Student: How does a binder grip a site where nonpolar side chains on strands and loops sit among lysines, acids and serines? That is the problem posed by this target, the major tail protein.

The target sequence, possibly one domain of the protein, is: MAKVFNVYKKTGKKVVTEQPSPVTITGLTAETEYAKGYYQVTAIEDGKPESSKVDVPAFTTTATAG

The starting minibinder, 83 residues long, is: GDEDDDDPELEAIARRIFEANRDQFEELARSVKGKSRSEIENLFGAFFAVFADQPGNREILAAGSKYNKMKRKFKRRFLRLLQ

Tutor: It has to cover the nonpolar surface while accommodating the polar groups nearby. The starting design does this mainly with its second helix, which lies against target Phe5, Val23, Val41, Val54 and Val56. Every structure and verdict here comes from prediction rather than measurement. We compare each variant with the reference, the best design so far.

Student: I'm worried Val50→Ser might wreck binding. Should I be?

Tutor: Yes, binding is predicted to worsen. Binder Val50, on the second helix, rests against target Val41 and Val56. The serine variant has no reliable modelled placement, but a hydroxyl plausibly pays for shedding water among those nonpolar groups.

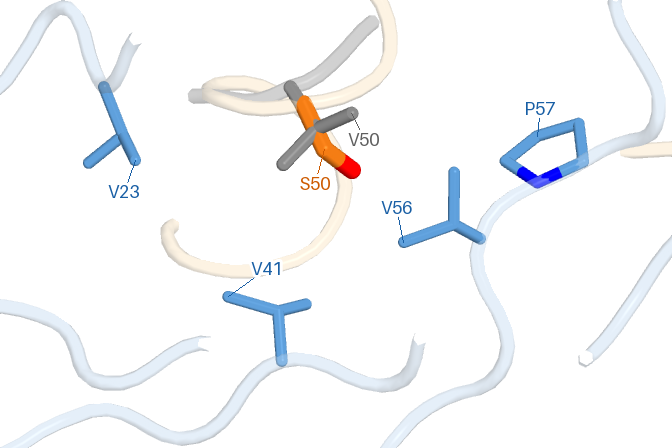
Val50→Ser, with the old side chain gray, the new one orange, and target Val23, Val41, Val56 and Pro57 blue. Only one of the repeated predictions is pictured each time, with dashes for its possible hydrogen bonds; only those that persist from model to model count as bonds in the text.

Student: Does Ala46→Lys retain, exceed or fall short of the reference's binding?

Tutor: It falls short in the prediction. Binder Ala46, a helical turn earlier, nestles against target Phe5, Val41 and Thr42. How the variant sits is uncertain, though a long, charged side chain probably suits neither the space nor its chemistry.

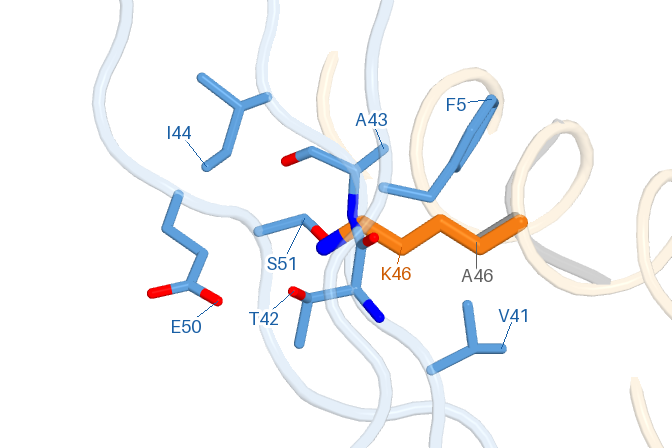
Ala46→Lys, laid onto the earlier design's pose, near target Phe5, Val41 and Thr42.

Student: Describe how Asn42→Asp binds compared with the reference.

Tutor: It is predicted to bind more tightly, and becomes the reference. Binder Asn42 hydrogen-bonds to target Lys3, whereas aspartate forms salt bridges with target Lys3 and Lys48. That attraction apparently outweighs repulsion from nearby target Glu45.

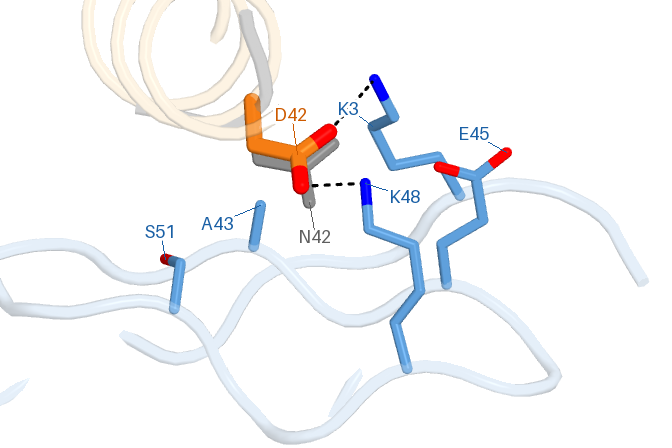
Asn42→Asp with target Lys3, Glu45 and Lys48.

Student: Does Ala46→Val + Asp53→Thr still hold onto the target as well?

Tutor: No, it is expected to hold on far less well. In the reference, binder Ala46 meets target Phe5, Val41 and Thr42, while binder Asp53 touches target Val23 and hydrogen-bonds to Thr24. No dependable arrangement emerges for the variant. Branched valine may crowd the interface, but the mutations' effects cannot be separated.

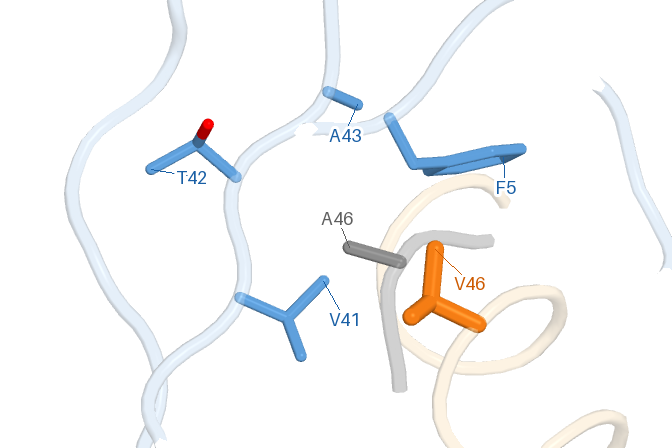
Ala46→Val with target Phe5, Val41, Thr42 and Ala43.

Student: Quick sanity check on Ala49→Ile: gain, loss or wash?

Tutor: A large predicted loss. Binder Ala49 lies against target Phe5 and Ser21, and its backbone hydrogen-bonds to that of target Val23. The variant cannot be placed with confidence. Backbone bonding requires a close approach, which isoleucine's bulk may prevent.

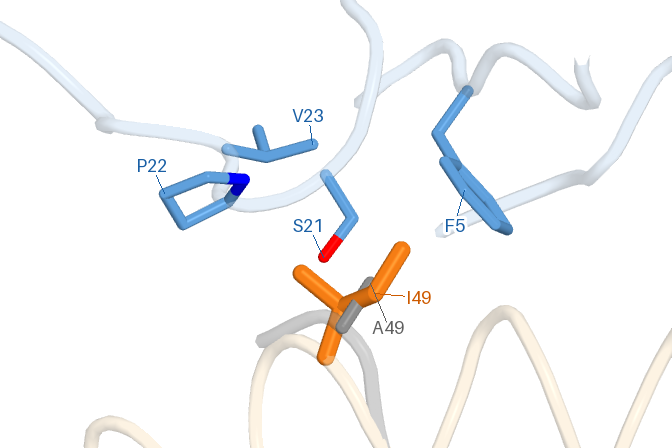
Ala49→Ile with target Phe5, Ser21, Pro22 and Val23.

Student: Is it correct to say that Gln24→Asp + Asp53→Gly outperforms the reference?

Tutor: Correct, as modelled, and both mutations carry forward. Binder position 24, on the first helix, touches target Pro57 before and after. Glycine at 53 gives up the hydrogen bond to target Thr24 and only grazes Pro22 and Val23. Elsewhere, binder Leu61 replaces Ala62 against target Pro22, and binder Glu39 loses its hydrogen bond to target Ser52. These contacts do not explain the gain, and neither mutation can be credited alone.

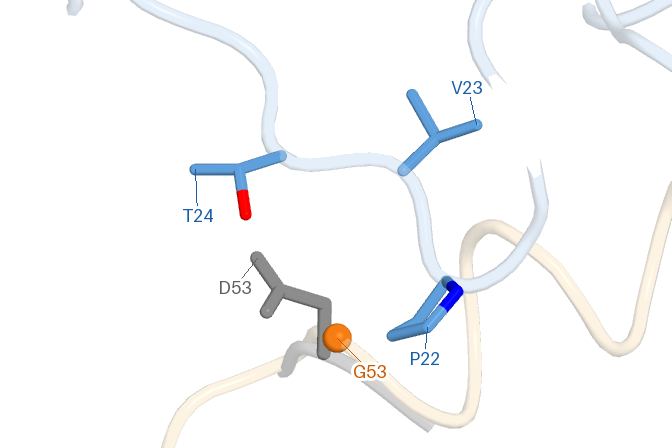
Asp53→Gly with target Pro22, Val23 and Thr24.

Student: Should I worry that Gly53→Ile might ruin binding?

Tutor: No, it seems to leave predicted binding alone. Isoleucine settles against target Pro22 and Val23, which glycine hardly reaches, yet the added contact brings no clear benefit. The reference keeps Gly53.

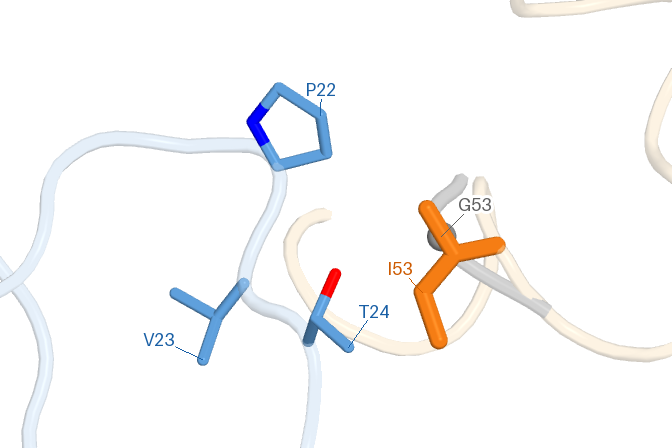
Gly53→Ile with target Pro22, Val23 and Thr24.

Student: Determine whether Val50→Ala matches, exceeds or falls short of the reference.

Tutor: Its computed binding exceeds it, so this is the new reference. Valine contacts target Val23, Val41 and Val56, and alanine keeps Val41 and Val56. Alanine favors helices and may let this one seat more comfortably. Serine is also small but fares worse in the starting design, so staying nonpolar probably matters too.

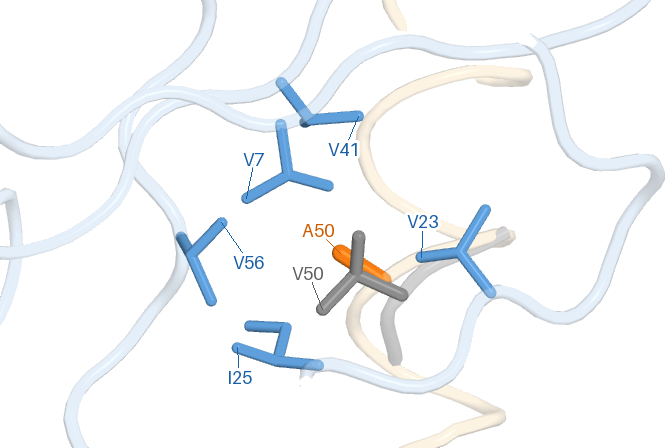
Val50→Ala with target Val23, Val41 and Val56.

Student: How does Phe51→Glu bind compared with the reference?

Tutor: Far more weakly, by prediction. Binder Phe51 only brushes target Pro57. Glutamate makes fuller contact there, and binder Leu28 gains contact with target Val54, so the contacts do not account for the drop. Perhaps the aromatic ring supports the binder's own fold.

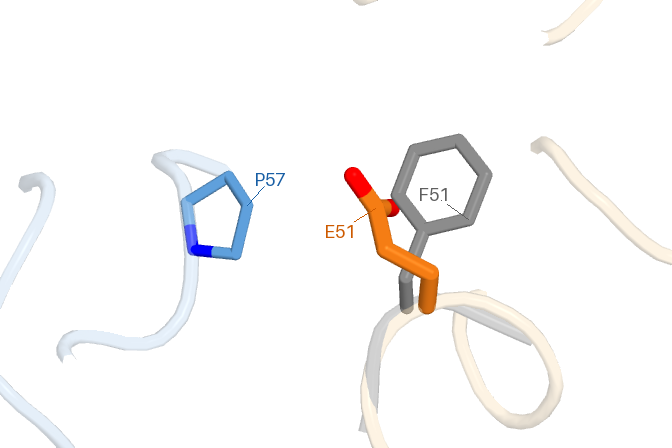
Phe51→Glu beside target Pro57.

Student: Does Glu27→Ala hold on as well as before?

Tutor: Yes, about as well in the model. Binder Glu27, on the first helix, leans on target Lys36 and forms a salt bridge with it, while alanine scarcely reaches it. Water may compete for those charges, leaving the bridge little net value. Glu27 stays.

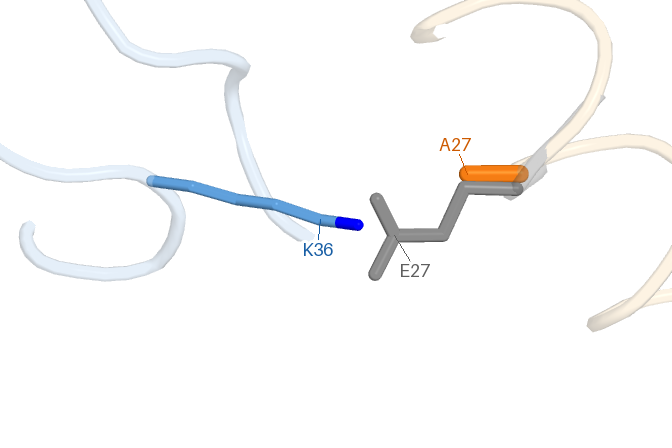
Glu27→Ala beside target Lys36.

Student: Quick check on Leu43→Phe: gain, loss or wash?

Tutor: A predicted loss. Binder Leu43, on the second helix, sits against target Val54. Phenylalanine keeps that contact and adds target Ser52, so lost contact is not the explanation. Its rigid ring may fit less comfortably.

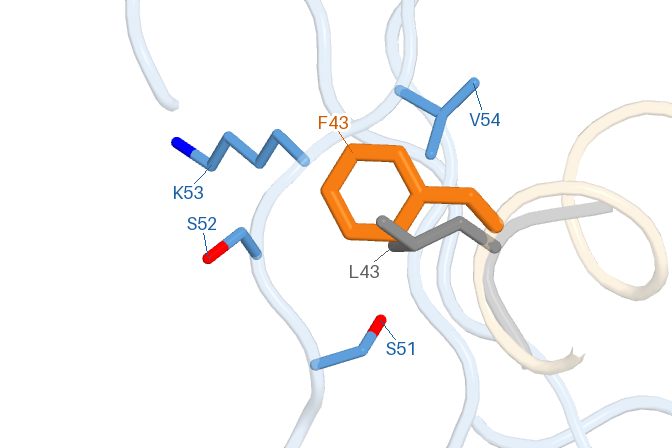
Leu43→Phe with target Ser52, Lys53 and Val54.

Student: Is it correct that Gly53→Phe outperforms the reference?

Tutor: Incorrect; it is predicted to underperform. The ring lies on target Thr24, rather than on Pro22 and Val23, which glycine skims and isoleucine covers. Binder Ala49 gains contact with target Val23, while binder Ala50 loses target Val41. Since isoleucine is tolerated, the trouble may be this larger ring nudging the helix.

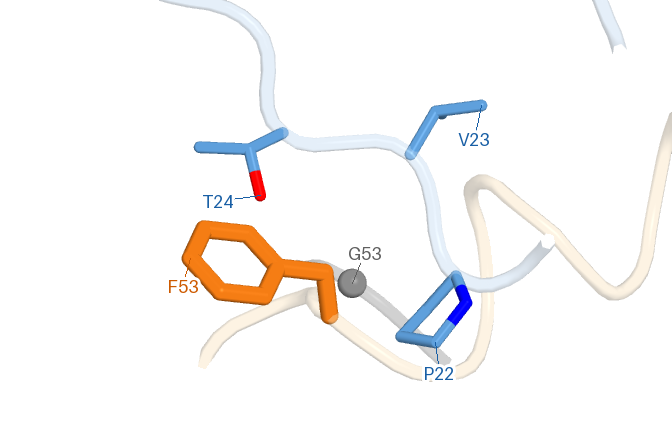
Gly53→Phe with target Pro22, Val23 and Thr24.

Student: I'm worried about what Ala49→Gln does to binding. Should I be?

Tutor: Yes, binding is predicted to worsen greatly. Alanine fits against target Phe5 and Ser21 beside the backbone bond to Val23, whereas the variant yields no trustworthy placement. Polar glutamine and nonpolar isoleucine both fare badly, which suggests that size is the problem.

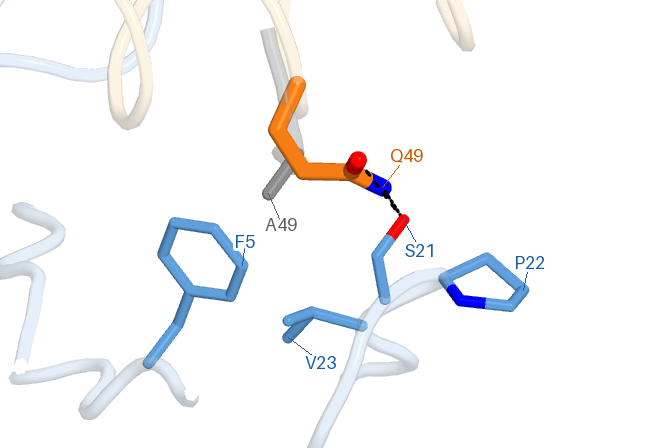
Ala49→Gln with target Phe5, Ser21, Pro22 and Val23.

Student: Does Leu43→Arg retain, exceed or fall short of the reference's binding?

Tutor: It roughly retains it, as computed, and Leu43 stays. Arginine preserves the contact with target Val54 and hydrogen-bonds to target Ser52 and the Lys53 backbone, while binder Ala46 loses touch with target Thr42. Its flexible hydrocarbon stem may stand in for leucine better than a ring does.

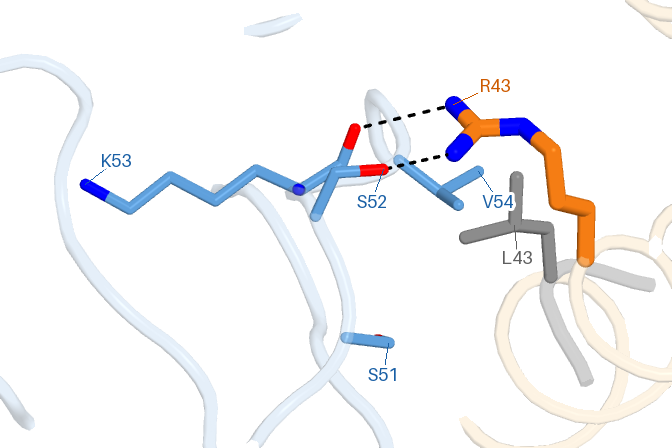
Leu43→Arg with target Ser52, Lys53 and Val54.

Student: Describe how Gly45→Glu binds relative to the reference.

Tutor: It is modelled to bind more tightly, and is carried forward. Binder Gly45 hardly meets target Phe5, whereas glutamate lies along both Phe5 and Lys3 of the target. Added packing and a steadier second helix could each contribute. The lysine's positive charge may help too, although no salt bridge is seen for this glutamate.

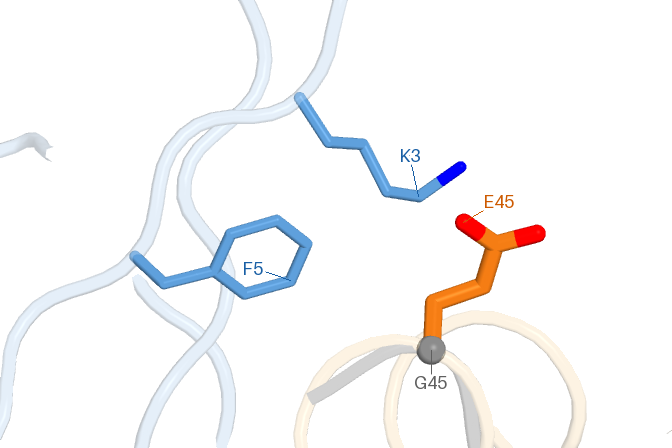
Gly45→Glu with target Lys3 and Phe5.

Student: Does Glu39→Ser still hold onto the target as well?

Tutor: Yes, predicted binding is about the same. Binder Glu39 only grazes target Ser52, and serine makes no lasting target contact. Neighboring binder Ser38 gains a hydrogen bond to target Lys48 without clear benefit, so Glu39 stays.

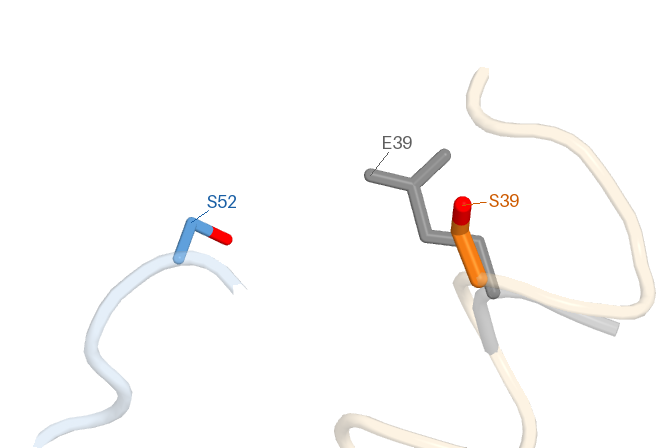
Glu39→Ser beside target Ser52.

Student: Which design comes out best overall?

Tutor: The one carrying Gln24→Asp + Asn42→Asp + Gly45→Glu + Val50→Ala + Asp53→Gly. Its predicted binding is far better than the starting design's, and its interface is modelled with confidence.

Its sequence is: GDEDDDDPELEAIARRIFEANRDDFEELARSVKGKSRSEIEDLFEAFFAAFAGQPGNREILAAGSKYNKMKRKFKRRFLRLLQ

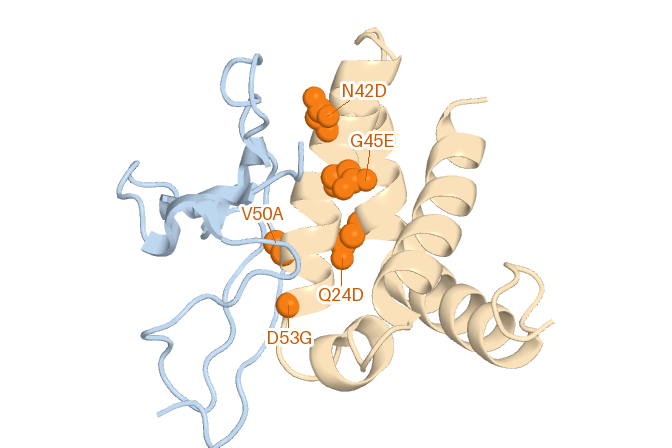
The whole final complex, with the target pale blue, the binder pale orange, and side chains that differ from the start as orange spheres.

Student: So what does this target want from a binder?

Tutor: The predictions favor a helix with a small, nonpolar center. Binder Ala46, Ala49 and Ala50 together cover target Phe5, Val41 and Val56, close enough for Ala49 to bond to the target's Val23 backbone. Beside them, acids are favored: binder Asp42 pairs with target Lys3 and Lys48, and binder Glu45 lies along target Lys3 and Phe5.

Around that center, binder Phe47 covers target Val54 and Pro57, binder Gln54 meets target Pro57 and Phe59, and binder Tyr67 meets target Ser21 and Pro22, though no variant tests these. Binder position 43 accepts leucine or arginine, position 53 accepts glycine or isoleucine, and the glutamates at 27 and 39 appear dispensable.

In the binder, the predictions argue against larger side chains at 46 and 49, serine at 50, and phenylalanine at 43 or 53. They also favor keeping Phe51 over glutamate, even though its ring hardly reaches the target.